Side-chain swaps in a nanobody against a LytTR family protein

The target was a LytTR family transcriptional regulator DNA-binding domain-containing protein from Cohnella, possibly one domain of it: MNQPVTRDRNNNSEVIMMDMEDVLYIQTEDGAVVFHTPEGSFYPLIPSLSMYAKHTEALGFEKLDRTNLVNMKKVKEFDLKHGLVYFEEQISSNSRSQSAIVAFMNIGKLKEMIMTWIERNTK

The starting binder was a 120-residue nanobody: EVQLVESGGGLVQAGGSLRLSCAASGFTFNIERTTWYRQAPGKEREWVAAINSDGSIYYADSVKGRFTISRDNSKNTVYLQMNSLKPEDTAVYYCNVLRRVSGPGHEHYWGQGTQVTVSS

The site included target F104 and M105 on a helix, strand residues such as Y25, L84, S99 and I101, and loops carrying D65, R66, K81, H82 and R96 to Q98. The nanobody met it with all three CDR loops and part of its framework. Numbering is sequential along each chain, not by an antibody scheme, and residues are the binder's unless marked as the target's. All structures and binding changes were computed, and none was checked by experiment.

The first step made two CDR1 swaps, N30->K and R33->V, and the modelled interaction got much weaker. N30 had only grazed target D30, but R33 had hydrogen-bonded to the backbone of target H82, G83 and V102 and lain against target I101 and F104. A valine side chain cannot make those bonds, so it is the likelier cause, although the swaps came together and the variant could not be placed reliably.

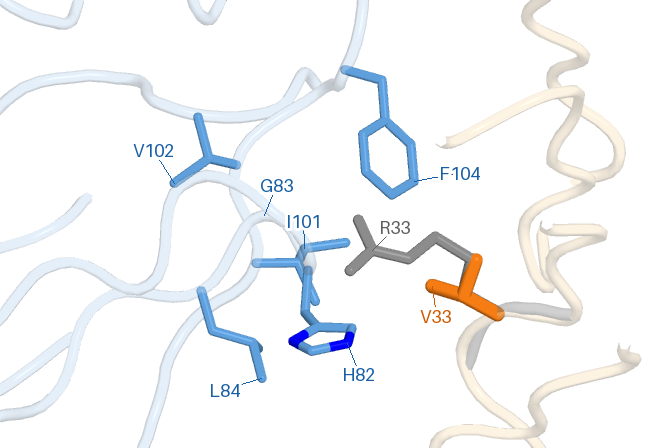
R33->V is laid onto the earlier pose near target H82, G83, V102 and F104, with the old side chain gray, the new one orange and target residues blue. Dashes in these pictures mark polar contacts in a single prediction; the text goes by what most predictions agree on, which may be fewer bonds.

Next, S56->E in CDR2 with H108->A in CDR3 was predicted to weaken binding. S56 had hydrogen-bonded to target R66, and H108 had rested on target H82 and L84. Alanine probably gave up that packing, but without a dependable pose neither swap could be judged alone.

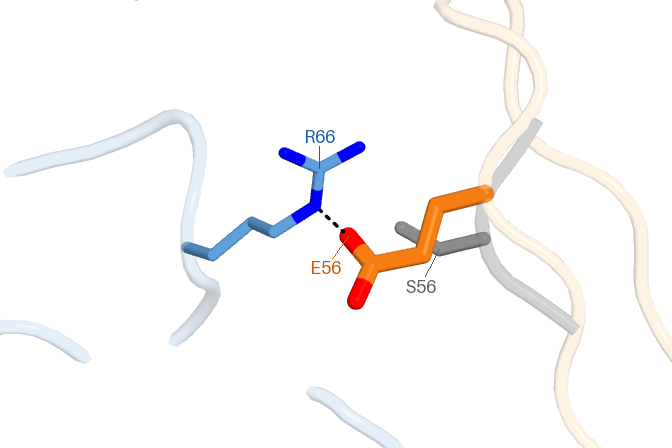
S56->E is shown beside target R66.

With Y58->L in CDR2 and R100->L in CDR3, computed binding went down. Y58 had covered target A103 and M105, whereas leucine hardly reached the latter. Position 100 traded a salt bridge with target E29 for packing against target T67 and I101. The pose shifted, and R33 lost its hold on target H82, G83 and I101. New salt bridges, from E32 to target R66 and from R33 to target D65, apparently did not compensate.

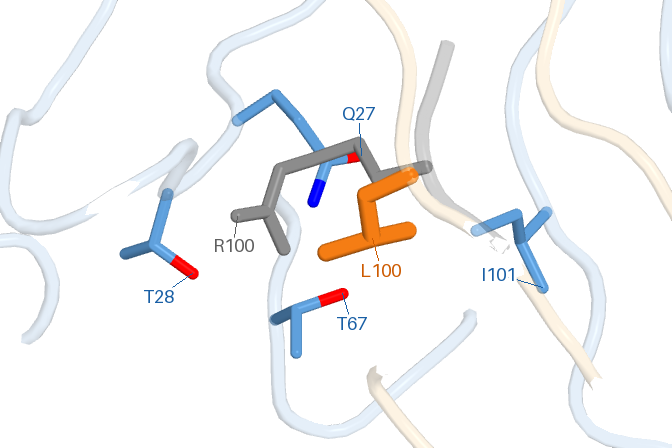
R100->L is shown near target T67 and I101, with the old binder laid onto the new pose.

Pairing D54->I in CDR2 with R100->N left predicted binding about the same. I54 lay against target R66 and T67 but lacked aspartate's salt bridge to the arginine. N100 replaced its own salt bridge with hydrogen bonds to target Y25, E29 and H36. Elsewhere, framework R45 gained a bond to target H82, while R33 lost its bond to target V102. Gains and losses may have cancelled, and the starting design remained the running best.

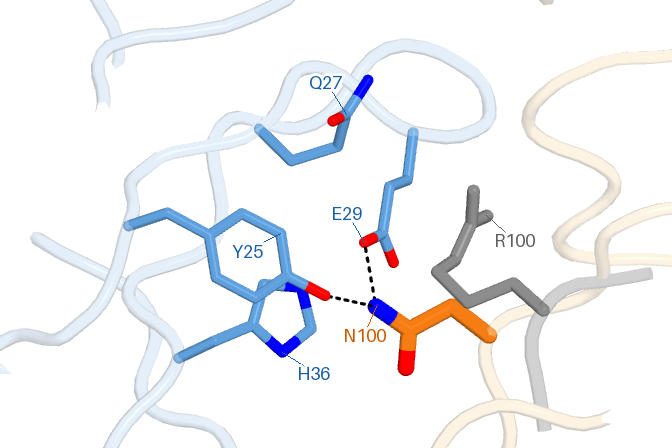
R100->N is shown among target Y25, Q27, E29 and H36.

The CDR3 swap P104->S was predicted to strengthen binding. Proline had only skimmed target S97 to S99. Serine hydrogen-bonded to target Y25 and H36 and paired backbone to backbone with target S99. Proline restricts the chain and has no amide hydrogen, so removing it plausibly let the loop fit against the target strand. This variant became the running best.

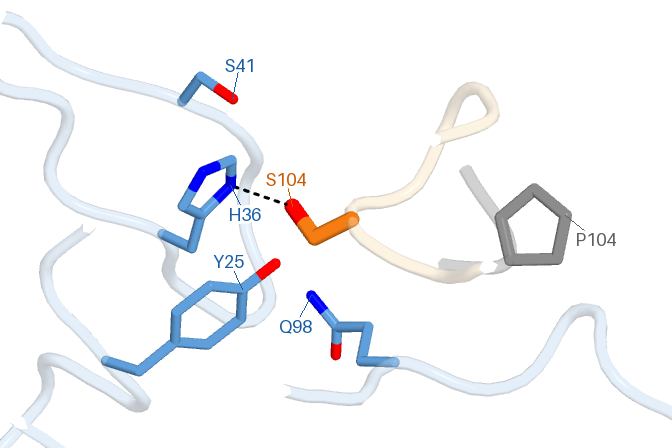
P104->S is shown with target Y25, H36 and Q98, with the old binder laid onto the new pose.

From there, G103->S with S104->G made the modelled interaction stronger. G103 had scarcely met target Q98, while S103 hydrogen-bonded to the backbone of target R96. G104 shed serine's packing but kept the backbone bonds to target Y25 and S99, suggesting that the main chain mattered most here. Both swaps were carried forward, their separate shares unknown.

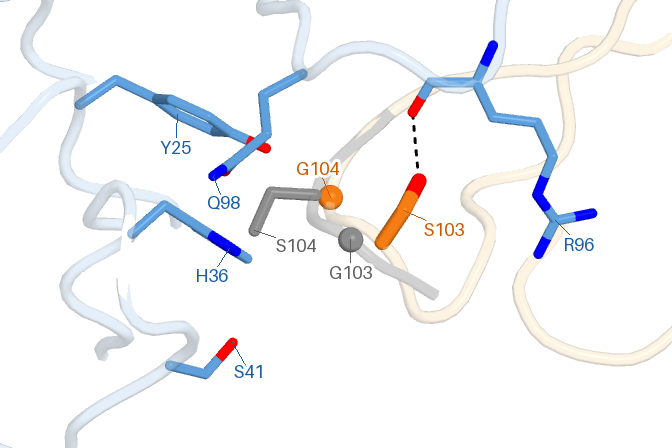
G103->S and S104->G are shown with target Y25, H36, S41, R96 and Q98.

After G104->K, computed binding fell steeply. Lysine lay against target R96 and paired its backbone with target S97, abandoning the bonds to target Y25 and S99. S103 also lost its bond to target R96. The long side chain seems to have pushed the loop out of register.

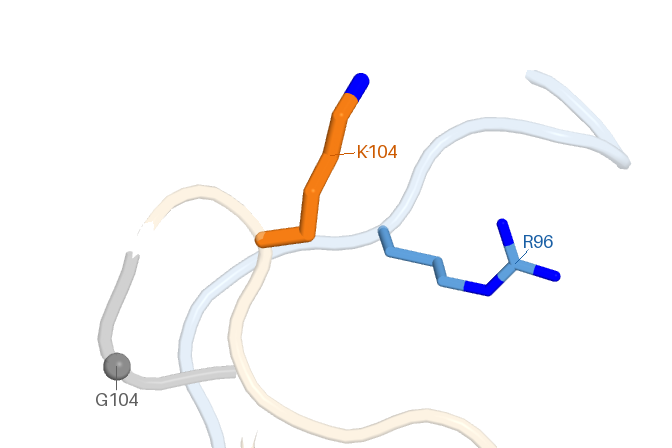
G104->K is shown beside target R96, with the old binder laid onto the new pose.

For G104->E with G105->N, the predicted effect was strongly negative. G104 had bonded to target Y25 and S99, G105 had only brushed target R96 to S99, and the variant had no trustworthy pose. Glutamate may, like lysine, be too long for position 104, though asparagine could share the blame.

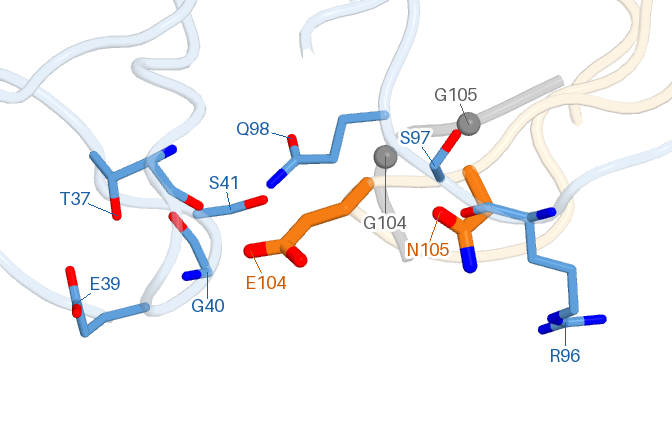
G104->E and G105->N are laid onto the earlier pose near target G40, S41 and R96 to Q98.

A variant with A50->M and D54->E, both in CDR2, was predicted to bind far more weakly. The local contacts do little to explain this, since M50 still touched target F104 and E54 kept the salt bridge to target R66. However, R33 lost its contacts with target G83, I101 and V102. One or both longer side chains may have nudged the binder off its seat.

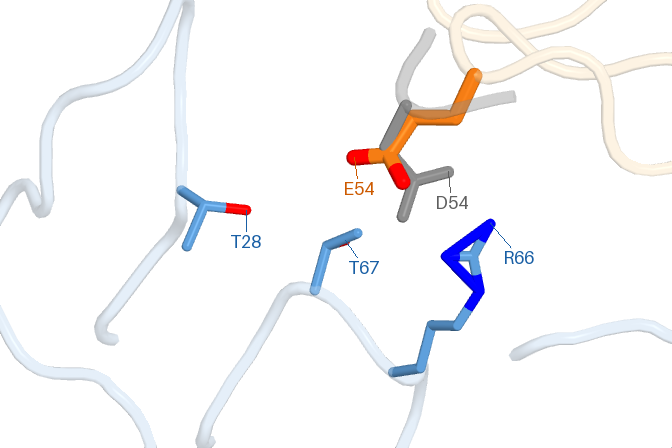
D54->E is shown with target T28, R66 and T67.

The single swap G105->I made no clear difference to computed binding. Isoleucine packed along target R96, S97 and Q98, which glycine had hardly reached. R100 gained a salt bridge to target D30 and S103 switched from target R96 to target S41, but H106 lost its packing on target L84 and a backbone bond to target S99. The trade appeared even, and the swap was not kept.

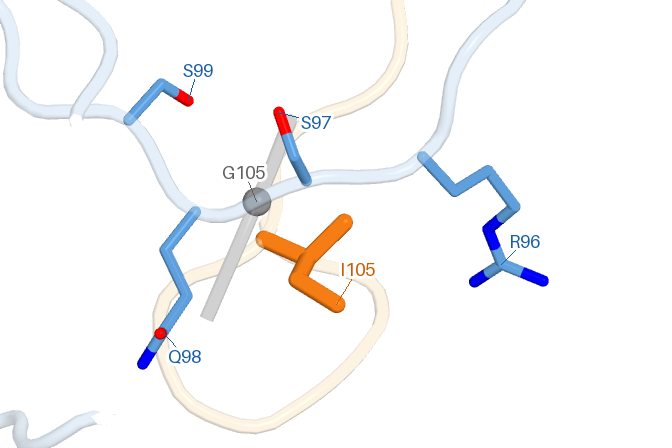
G105->I is shown along target R96 to S99.

H106->F, in CDR3, made the modelled interaction far weaker. Histidine had hydrogen-bonded to target S99 through both side chain and backbone. Phenylalanine sat against target L84, S99 and I101 without either bond, and R33 lost its bond to target G83. This spot seems to need a polar partner more than added hydrophobic surface.

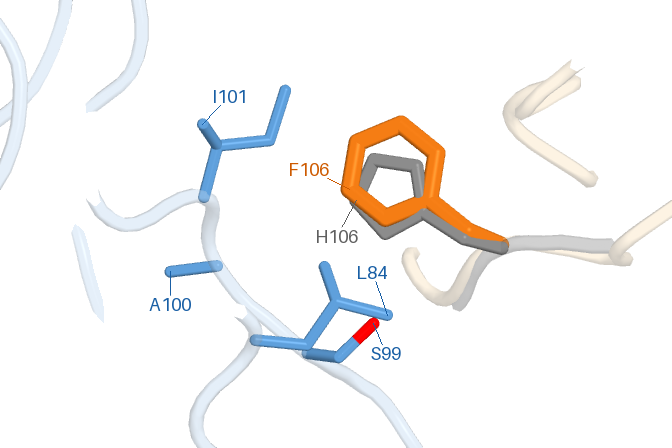
H106->F is shown with target L84, S99 and I101.

With S56->I and G105->Y, computed binding went up. I56 packed against target R66 where serine had hydrogen-bonded, and Y105 lay across target R96, S97 and Q98. Arginine and glutamine have hydrocarbon stems that can support such packing. The surrounding contacts rearranged much as they had with G105->I, so the gain could reflect the broader tyrosine ring, I56 or both. This design became the running best.

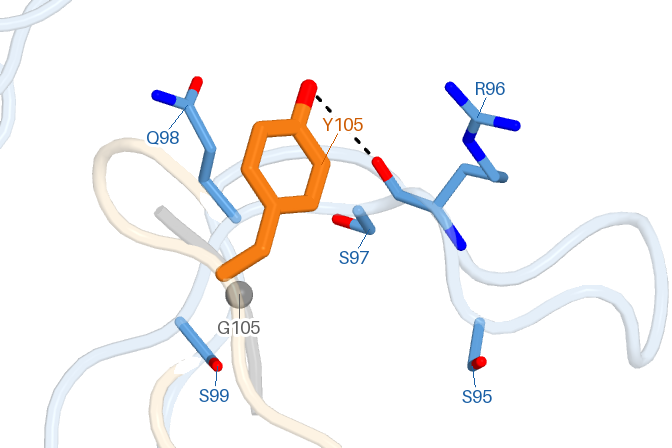
G105->Y is shown along target S95 to S99.

E32->D, in CDR1, was predicted to weaken binding greatly. Both acids touched target I101, so the direct contact does not explain it. Nearby, R33 lost its contacts with target I101 and V102, and N52 lost its hydrogen bond to target D65. Shortening the side chain by one carbon may have unsettled these other contacts even though the charge was unchanged.

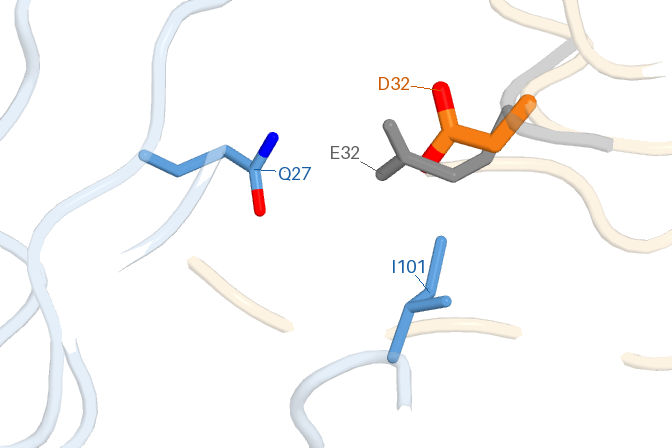
E32->D is shown with target Q27 and I101.

The predicted effect of D54->G was strongly negative. The salt bridge to target R66 vanished, glycine made no lasting contact, and R33 came away from target G83, I101 and V102. Isoleucine had been tolerated here alongside R100->N, so the cost may lie in losing the side chain or loosening the loop as much as in losing the charge.

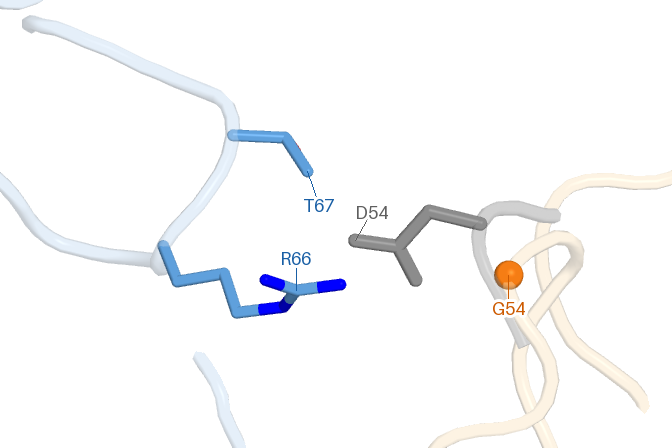
D54->G is shown beside target R66 and T67.

Combining E32->D and D54->G put computed binding far below that of the running best. D32 now only grazed target I101, G54 offered nothing to target R66, and R33 and N52 lost the same contacts as with E32->D alone. Neither swap rescued the other.

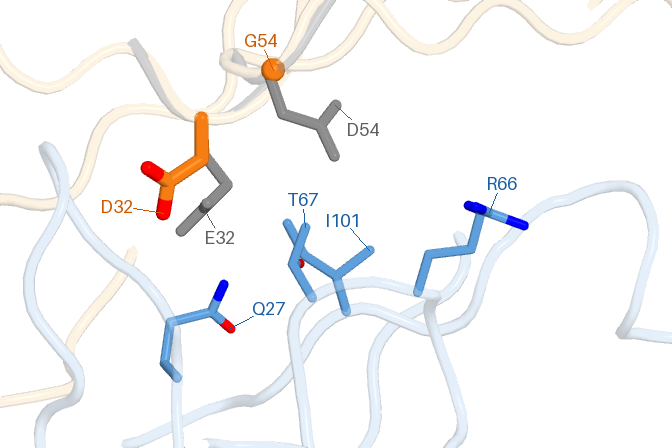
E32->D and D54->G are shown with target Q27, R66, T67 and I101.

With I57->T in CDR2 and H108->F, the nanobody was predicted to bind much more weakly. Neither residue at position 57 held a stable contact, and F108 rested on target H82 and L84 as histidine had. R33 again lost target G83, I101 and V102, which suggests an indirect effect that cannot be assigned to either swap.

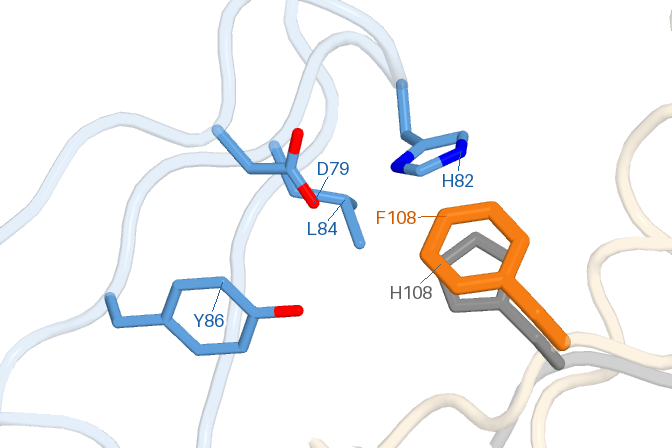
H108->F is shown with target D79, H82, L84 and Y86.

H106->V with H108->Y sent computed binding sharply down. Valine touched target L84 but gave up histidine's hydrogen bonds to target S99, echoing the phenylalanine result. Y108 kept the packing on target H82 and L84, yet framework E44 lost its salt bridge to target K81, and R33 lost target G83 and I101. Either swap could have contributed.

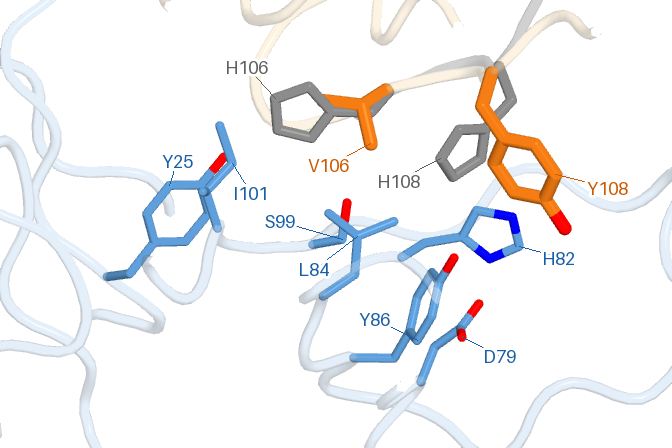
H106->V and H108->Y are shown with target H82, L84, S99 and I101.

The best design overall carried S56->I, G103->S, P104->G (by way of serine) and G105->Y. It had a confidently modelled interface and was predicted to bind far more tightly than the start: EVQLVESGGGLVQAGGSLRLSCAASGFTFNIERTTWYRQAPGKEREWVAAINSDGIIYYADSVKGRFTISRDNSKNTVYLQMNSLKPEDTAVYYCNVLRRVSSGYHEHYWGQGTQVTVSS

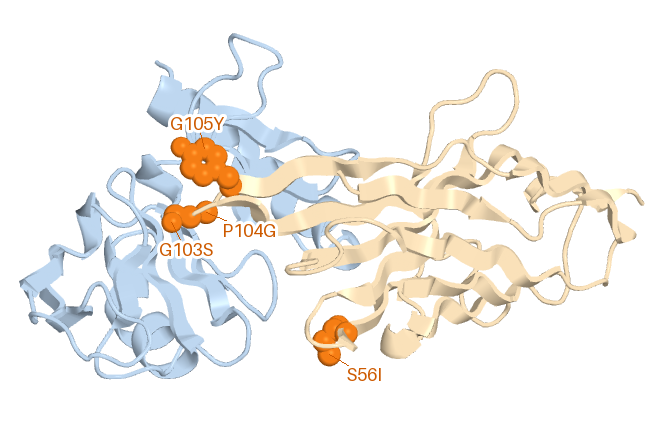
The final complex is shown with the target pale blue, the binder pale orange and the side chains that differ from the start as orange spheres.

Against this target, the predictions favor an arginine at position 33 that bonds to the backbone of target H82, G83 and V102, with T35, W47 and A50 gathered around target F104. Many swaps with a negative predicted effect disturbed R33 from elsewhere in the binder. They also favor glutamate at 32, aspartate at 54 facing target R66, a polar residue at 100 facing target E29, and histidine at 108 against target H82 and L84, although positions 100 and 108 were only changed in pairs.

In CDR3, the predictions favor a small residue at 104 whose backbone can reach target Y25 and S99, and a hydrogen-bonding histidine at 106. Serine at 103, tyrosine at 105 and, in CDR2, isoleucine at 56 were favored as parts of paired swaps. The predictions argue against proline or long side chains at 104, hydrophobic replacements at 106, glycine at 54, and assuming that a swap as mild as E32->D is harmless.